Q: The target is an HMG box domain-containing protein from Rhizophagus, with this sequence: MNININDINDDVDALNQEIANGPPLFPAPNIIPELITAQFTRRKCSRGKRRINGYGLFKLFIISQTSANSRVAINKVAGDLWNSATPDNKQEYINLCSQIN

The binder is a nanobody, which starts as: EVQLVESGGGLVQAGGSLRLSCAASGSTSSFTSMRWYRQAPGKQRELVASILFLVYTYYVDSVKGRFTISRDNAENTLYLQMNSLKPEDTAVYYCWDMPDVFEGIHYWGQGTQVTVSS

Modelled complex:
Amino acid sequence: MNININDINDDVDALNQEIANGPPLFPAPNIIPELITAQFTRRKCSRGKRRINGYGLFKLFIISQTSANSRVAINKVAGDLWNSATPDNKQEYINLCSQIN
Amino acid sequence: EVQLVESGGGLVQAGGSLRLSCAASGSTSSFTSMRWYRQAPGKQRELVASILFLVYTYYVDSVKGRFTISRDNAENTLYLQMNSLKPEDTAVYYCWDMPDVFEGIHYWGQGTQVTVSS
């Protein structure tokens, strides 16, 4: 049972496989900003957040489209994928975030 | 807490159709993510289709053009219409629901068996 000392690495590997087999992260999905904007402004339980940045939206898409339970693995994978993304790919999420905010 | 109840599975001949339903209890928002997964014997569970924010759909290549995911918001029910079924589609199909992506909590259904005979 030596795999348990690497539980985070196993979770990261499983998450990366799920992402590769799921919807592409780039280009950003085409969502309806007006429908989403009203819900963002009404989220009282989210500590009064009224704005989301491009990385935050990118991470939400990862969370929303994976069955992974490990927040540590999600944070690591999302961060690594965002940091390695091209400026044009990042800009897709930044532009979408501007439409939502 | 959300409870998910799948129905609509069964035995069907190749080329046939089935419609799966997944009734979700509990509150929902427009920030939902809902999915169908399937698991064949001896294989890992795999994504089949997803619907994000009630409108953005995705399908894996093996089911594109044959399967359609949809949601009835008034009844809080997720559907999977499966046409042109093949024996390779035989699996237990699971409903998956994240009622609010900002909460990040997801739920699994118990599964419904789909068997496609040649």
């Amino acid at each position: 049972m030596n795999i348990n000392i690497n539980d985070i690495n196993d979770d990261v590997d499983a998450l990366n496989q799920e992402i590769a087999n799921g919807p592409p992260l780039f280009p950003a999905p085409n969502i309806i900003p007006e429908l989403i904007t009203a819900q963002f402004t009404r989220r009282k339980c989210s500590r009064g957040k009224r704005r989301i940045n491009g990385y935050g939206l990118f991470k939400l898409f990862i969370i929303s489209q994976t069955s992974a339970n490990s927040r540590v693995a999600i944070n690591k994978v999302a961060g690594d994928l965002w940091n390695s993304a091209t400026p044009d790919n990042k800009q897709e999420y930044i532009n979408l975030c501007s439409q939502i905010n | 807490e959300v409870q998910l109840v799948e129905s609509g599975g069964g035995l069907v001949q190749a080329g046939g159709s089935l419609r799966l339903s997944c009734a979700a209890s509990g509150s929902t928002s427009s920030f939902t993510s809902m999915r169908w997964y399937r698991q064949a014997p001896g294989k890992q569970r795999e994504l089949v289709a997803s619907i994000l924010f009630l409108v953005y759909t995705y399908y894996v290549d093996s089911v594109k053009g044959r399967f359609t995911i949809s949601r009835d918001n008034a009844e809080n029910t997720l559907y999977l219409q499966m046409n042109s079924l093949k024996p390779e589609d035989t699996a237990v199909y699971y409903c998956w629901d994240m009622p609010d992506v900002f909460e990040g909590i997801h739920y699994w259904g118990q599964g419904t068996q789909v068997t496609v005979s040649s």

Where do they meet?

A: Mostly along the target's helices, where I31, L35, F40, L60 and I63 offer hydrophobic surface and E18, R42 and R43 carry charge. Target loops at G22–P23 and T66–N69 also take part. Numbering is sequential along each chain and follows no antibody scheme. Every structure and binding outcome here is computed, with nothing measured.

Q: What happens with Y to R at binder position 56 and Y to F at 58, both in CDR2?

A: Predicted binding is about unchanged, so the starting design remains the baseline. R56 rests against target P29, as the tyrosine does. F58 lacks the hydroxyl and loses a hydrogen bond to the backbone of target G22, but its ring still covers G22 and P23. That bond appears dispensable.

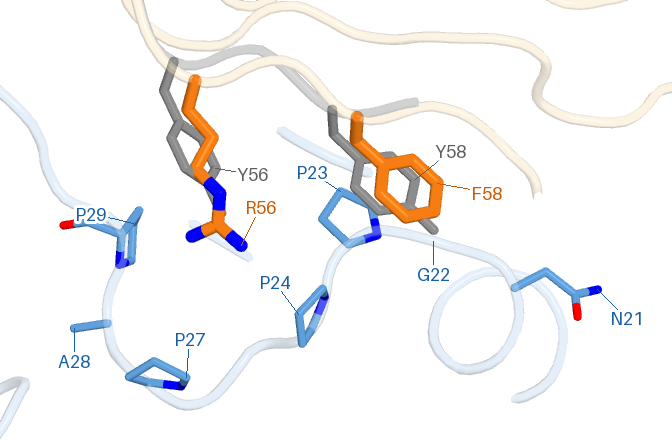
Y56R and Y58F near target G22, P23 and P29, with old side chains gray, new ones orange and target residues blue. Throughout, dashed lines are the polar contacts of just the one model drawn; the text counts only contacts that most of the models share.

Q: How about S to Y at position 33 in CDR1, with Y to H at 56?

A: Computed binding goes down sharply, and the variant cannot be placed reliably. In the baseline, the binder's small S33 hydrogen-bonds to the backbone of target S64, while Y56 touches target P29. Tyrosine may be too bulky for so close an approach at 33, though the histidine could contribute.

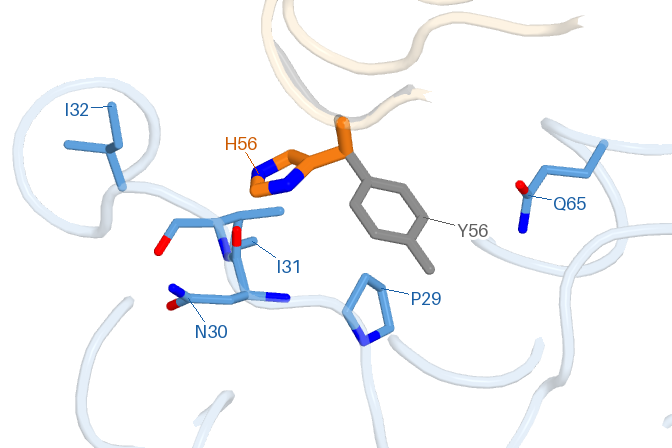
Y56H near target P29, N30 and I31, with the variant laid onto the baseline pose.

Q: And F to L at position 31 in CDR1, with F to Y at 102 in CDR3?

A: Predicted affinity holds about level, and neither change is kept. L31 still meets target Q39 and F40, exchanging I36 for R43. Y102 lies against target F40, R43 and L60 just as phenylalanine does, so the extra hydroxyl seems tolerated in this setting.

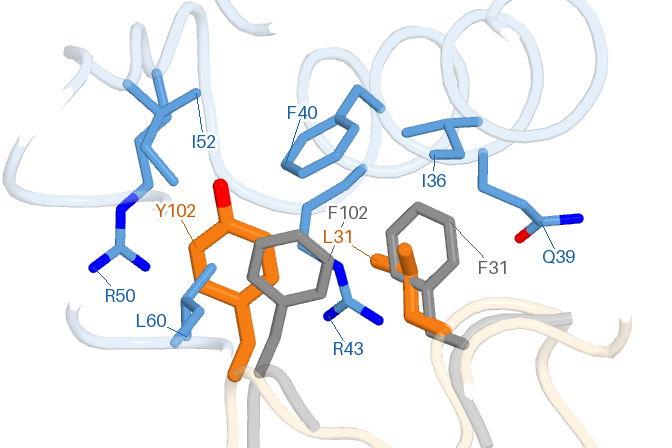
F31L and F102Y beside target Q39, F40, R43 and L60.

Q: What about R to L at position 35 in CDR1 and Y to N at 58?

A: That gives a large predicted loss, with no dependable pose. Leucine cannot reproduce the binder arginine's salt bridge to target E18 or its hydrogen bond to the backbone of Q65. Asparagine removes the ring lying across target G22, P23 and P24. The two effects cannot be separated here.

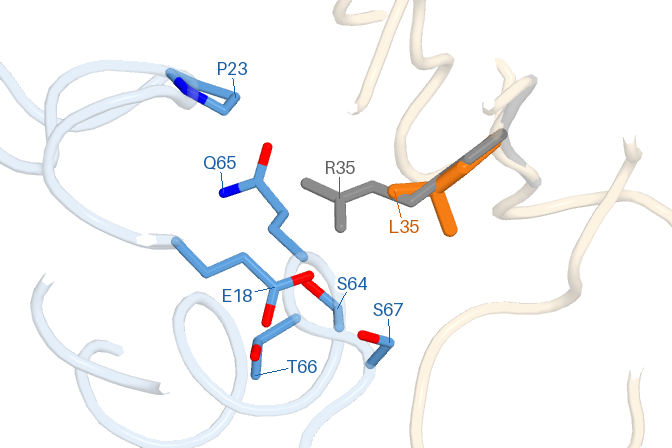
R35L near target E18 and Q65, with the variant overlaid on the baseline pose.

Q: Suppose Y to N at position 58 comes with F to W at 31 instead?

A: Predicted binding is again greatly reduced, and the placement is uncertain. Tryptophan adds bulk where binder F31 meets target I36, Q39 and F40. Both variants with N58 fare badly, which suggests that the ring at 58 matters, although neither isolates it. Aromatic faces generally pack well against proline and glycine.

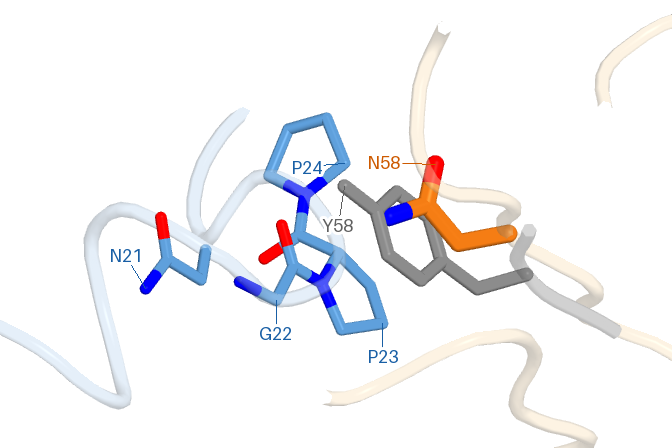
Y58N beside target N21, G22, P23 and P24.

Q: What do L to Y at position 52 and F to L at 53 do in CDR2?

A: Predicted affinity decreases, and no trustworthy pose emerges. In the baseline, binder L52 touches target F61, and binder F53 sits against target I31 and I36. A larger, more polar tyrosine might fit poorly at 52, but without new contacts to compare, that is only a guess.

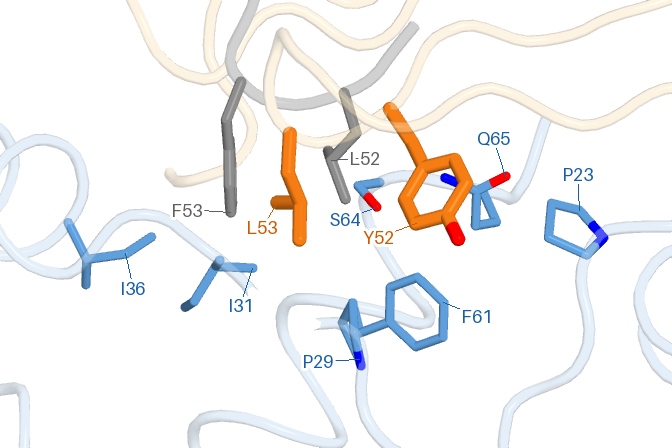
L52Y and F53L near target I31, I36 and F61.

Q: And L to F at position 52, with D to G at 100 in CDR3?

A: The pair is predicted to destabilize the complex severely, leaving its arrangement unclear. Glycine removes binder D100's salt bridge to target R43 and may loosen the loop. Phenylalanine could also crowd the space beside target F61. Either might be responsible, and the starting design is still the baseline.

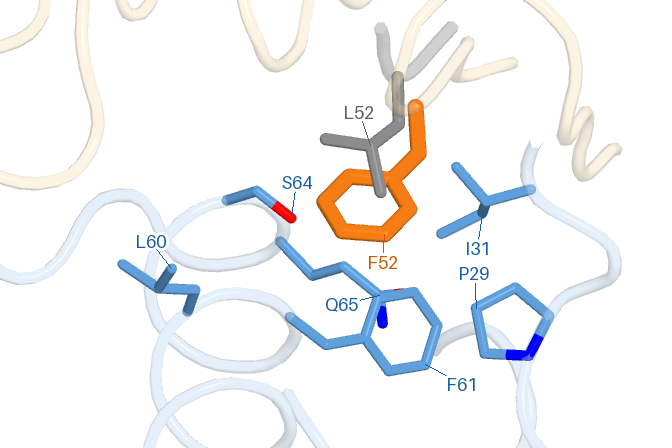
L52F near target I31, L60 and F61.

Q: What comes of T to V at position 32 in CDR1 and H to Q at 106 in CDR3?

A: Predicted binding is improved, and this variant becomes the baseline. Binder T32 has no steady contact, whereas the similarly sized but nonpolar valine packs against target L35 and Q39. Q106 keeps histidine's contact with target S67 and hydrogen bond to N69, and adds hydrogen bonds to the backbone of S67 and A68. Its flexible amide plausibly suits that loop, though both changes may help.

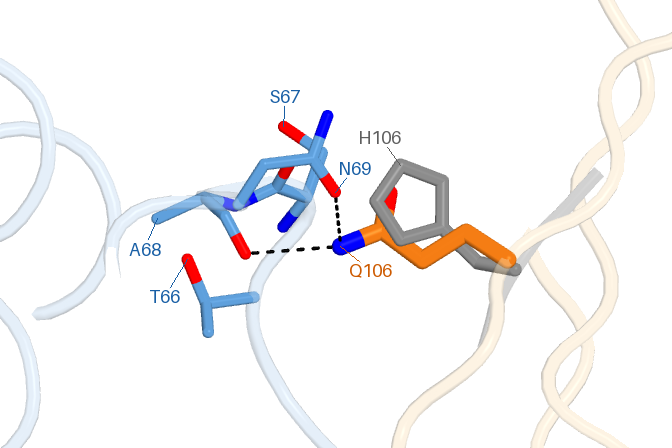
H106Q beside target T66, S67, A68 and N69.

Q: How does F to L at position 53 fare with L to N at 54 in CDR2?

A: Computed binding goes up, and both changes carry forward. L53 retains contact with target I31 and E34 and trades A38 for L35, perhaps fitting the helix better than a flat ring. Position 54 has no steady contact before or after, so contacts do not explain any part it plays. Binder framework residue Y37 also gains a hydrogen bond to the backbone of target S67.

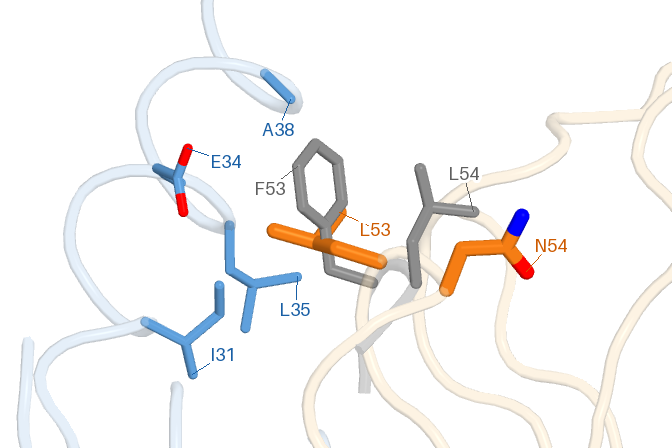
F53L and L54N with target I31, E34, L35 and A38.

Q: What about P to R at position 99 and G to I at 104, both in CDR3?

A: There is a predicted gain, making this the new baseline. Where binder G104 only grazes target I63, isoleucine reaches I63, N69 and R71, plausibly filling unused space. R99 keeps the backbone hydrogen bond to target Q39 and adds one to R42. It also packs against R42, bringing like charges close, so its net contribution is uncertain.

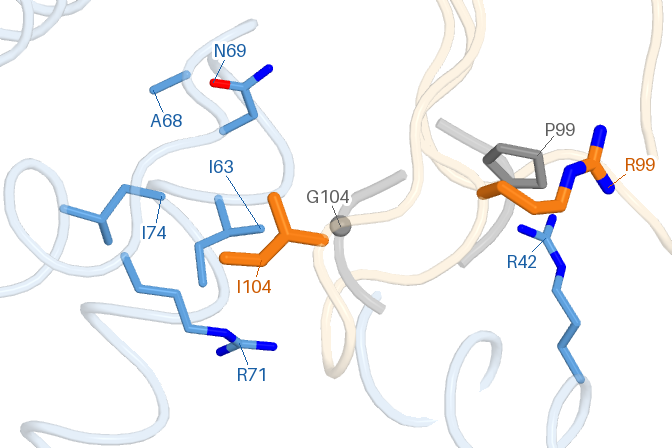
P99R and G104I near target R42, I63, N69 and R71.

Q: Take F to W at position 31, L to F at 52, Y to D at 58 and I to K at 104. What follows?

A: Predicted affinity decreases steeply, and the model finds no convincing placement. D58 removes the ring from target G22 and P23, and K104 puts a positive charge where isoleucine meets target I63 and R71. F52 adds bulk near target I31, while W31 replaces a residue that only brushes target R42. Several of these could hurt.

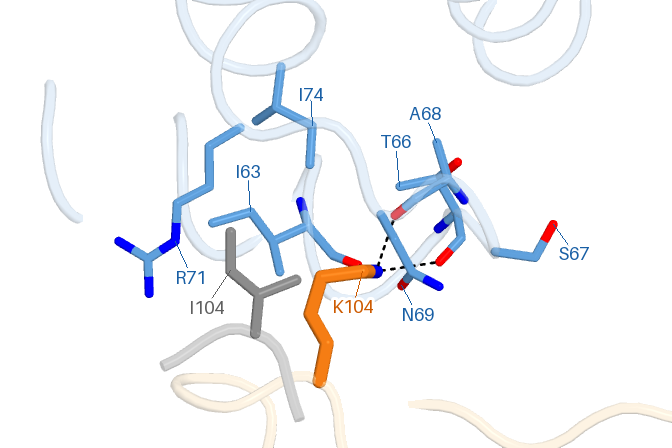
I104K near target I63, N69 and R71.

Q: And Y to A at position 58, with F to Y at 102?

A: Computed binding drops a long way, and the nanobody adopts a different pose. A58 leaves the target's N21–P23 stretch and just skims S64. Y102 leaves target Q39, F40, R43 and L60 to touch G56 and hydrogen-bond to the backbone of target N53. Since Y102 is tolerated in an earlier variant, the missing ring at 58 is the likelier cause.

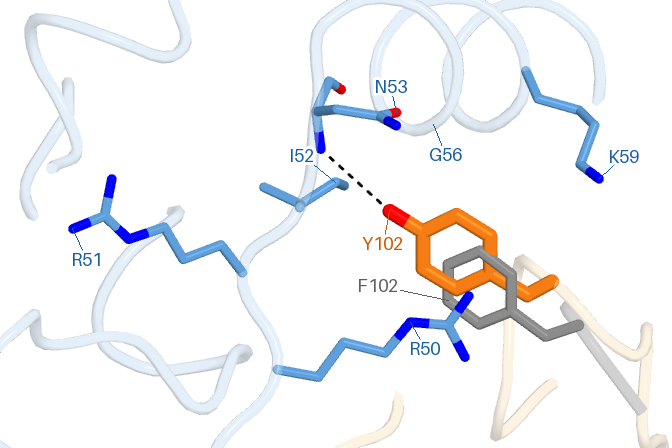
F102Y near target N53 and G56, with the baseline binder laid onto the new pose.

Q: What of F to L at position 31, R to T at 35, Y to F at 58 and V to T at 101 in CDR3?

A: Predicted binding is essentially unchanged, and the baseline stands. T35 gives up the salt bridge to target E18 and the contacts with Q65, so these seem nonessential here. L31 loses only a glancing contact, and F58 keeps a ring on target G22 and P23. T101, shaped much like valine, still meets target I63 and S64, losing L60 but adding a hydrogen bond to Q39. Gains and losses may offset each other.

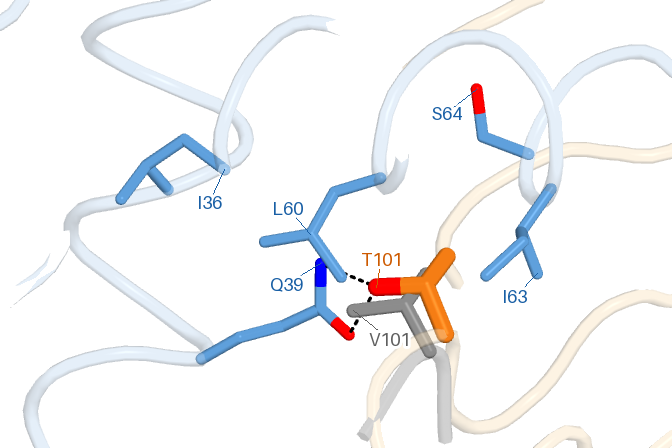
V101T among target Q39, L60, I63 and S64.

Q: How about V to N at position 32 and S to V at 50 in CDR2?

A: There is no clear predicted gain or loss, so neither is kept. Asparagine turns valine's packing against target L35 and Q39 into marginal contact. Meanwhile V50 settles against target P23, whereas serine hardly reaches target Q65. Hydrophobic contact gained in one place may balance that lost in another.

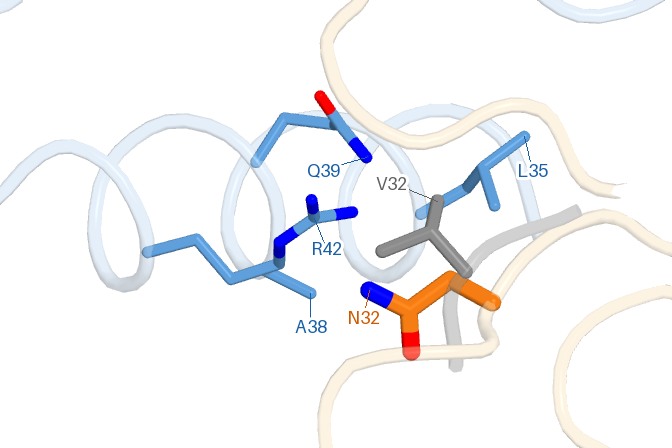
V32N beside target L35, A38, Q39 and R42.

Q: What happens with R to N at position 35, L to M at 53, and, in CDR3, M to F at 98 and D to F at 100?

A: The predicted loss is large, and the pose is unreliable. The changes remove the charges that pair with target E18 and R43, put a rigid ring where methionine meets target I63, and replace the leucine lying on target I31, E34 and L35. Lost charge pairing and crowding are both plausible explanations.

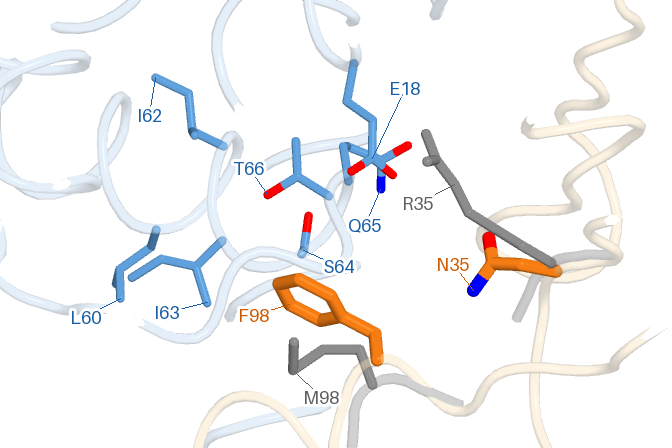
R35N and M98F near target E18, I63 and Q65, with the variant superimposed on the baseline pose.

Q: And S to T at position 30 in CDR1, with D to T at 100?

A: Predicted binding is reduced. T30 hydrogen-bonds to target R42, which serine does through its backbone. T100 exchanges the salt bridge with target R43 for a hydrogen bond to Q39. A neutral hydroxyl is probably a poor substitute for a carboxylate beside these arginines, though that change is not isolated.

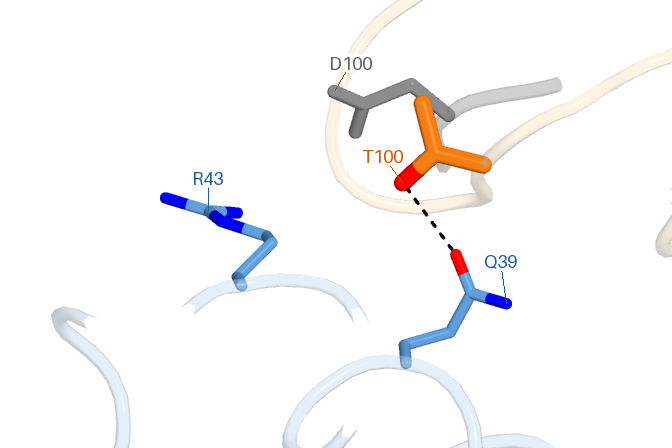
D100T beside target Q39 and R43.

Q: What about T to I at position 28 in CDR1, S to N at 33, Y to E at 56 and M to I at 98?

A: Together they are predicted to stabilize the complex, and all enter the baseline. I98 keeps methionine's contact with target I63 and adds S64, perhaps because its branched shape fits more snugly. N33 preserves the hydrogen bond to the backbone of target S64, E56 still touches target I31, and position 28 remains without a steady contact. Binder R99 also no longer holds its charge close to target R42. These modest shifts single out no one change.

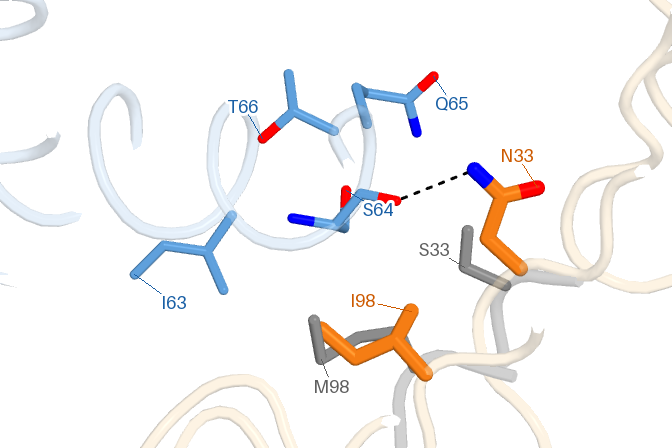
S33N and M98I beside target I63, S64, Q65 and T66.

Q: And within CDR3, W to D at position 96, D to T at 100, V to Q at 101 and Q to T at 106?

A: Computed binding goes down drastically, with no credible pose. D96 removes the broad ring resting on target T66 and S67, and T100 cannot form the salt bridge to target R43. Q101 puts a longer, polar side chain where valine meets target L60 and I63, while T106 may be too short to reach the backbone of target S67 and A68. Their separate costs are unknown.

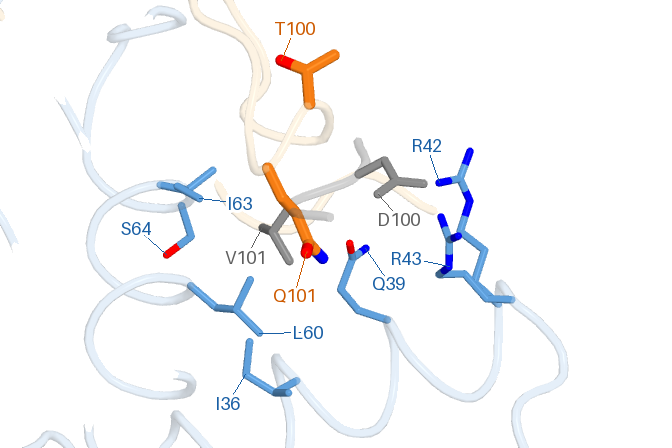
D100T and V101Q near target Q39, R43, L60 and I63, with the variant laid onto the baseline pose.

Q: Which design comes out best overall?

A: The baseline carrying I28, V32, N33, L53, N54, E56, I98, R99, I104 and Q106. Its predicted binding is greatly improved over the start, and its interface is modelled with confidence. Its sequence is: EVQLVESGGGLVQAGGSLRLSCAASGSISSFVNMRWYRQAPGKQRELVASILLNVETYYVDSVKGRFTISRDNAENTLYLQMNSLKPEDTAVYYCWDIRDVFEIIQYWGQGTQVTVSS

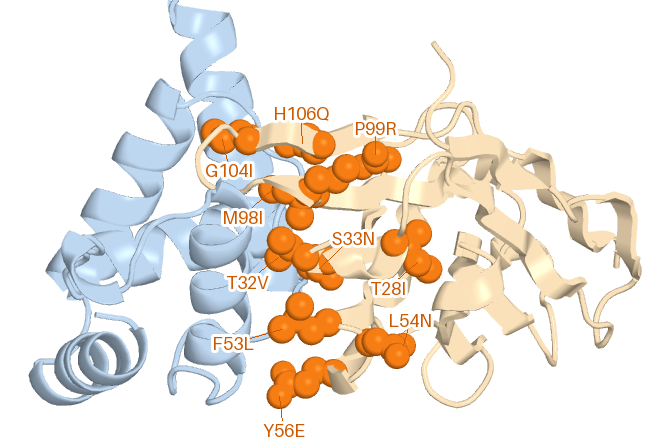
The final complex, with the target pale blue, the binder pale orange and side chains that differ from the start as orange spheres.

Q: So what does this target want from a binder?

A: The predictions favor a hydrophobic CDR3 core, with binder I98, V101, F102 and I104 covering target F40, L60 and I63. Alongside it, the binder's acidic D100 and E103 pair with target R43, while W96 and the amide of Q106 engage the target loop around S67. The predictions also favor aliphatic side chains at binder positions 32, 52 and 53 against target I31 and L35, a small hydrogen-bonding residue at 33, and tyrosine or phenylalanine at 58 over target G22 and P23. Binder R35's salt bridge appears more negotiable.

They argue against removing the ring at binder position 58, neutralizing 100, or placing aromatic bulk at 33 or 52. Every variant combines changes, so each of these preferences is an inference.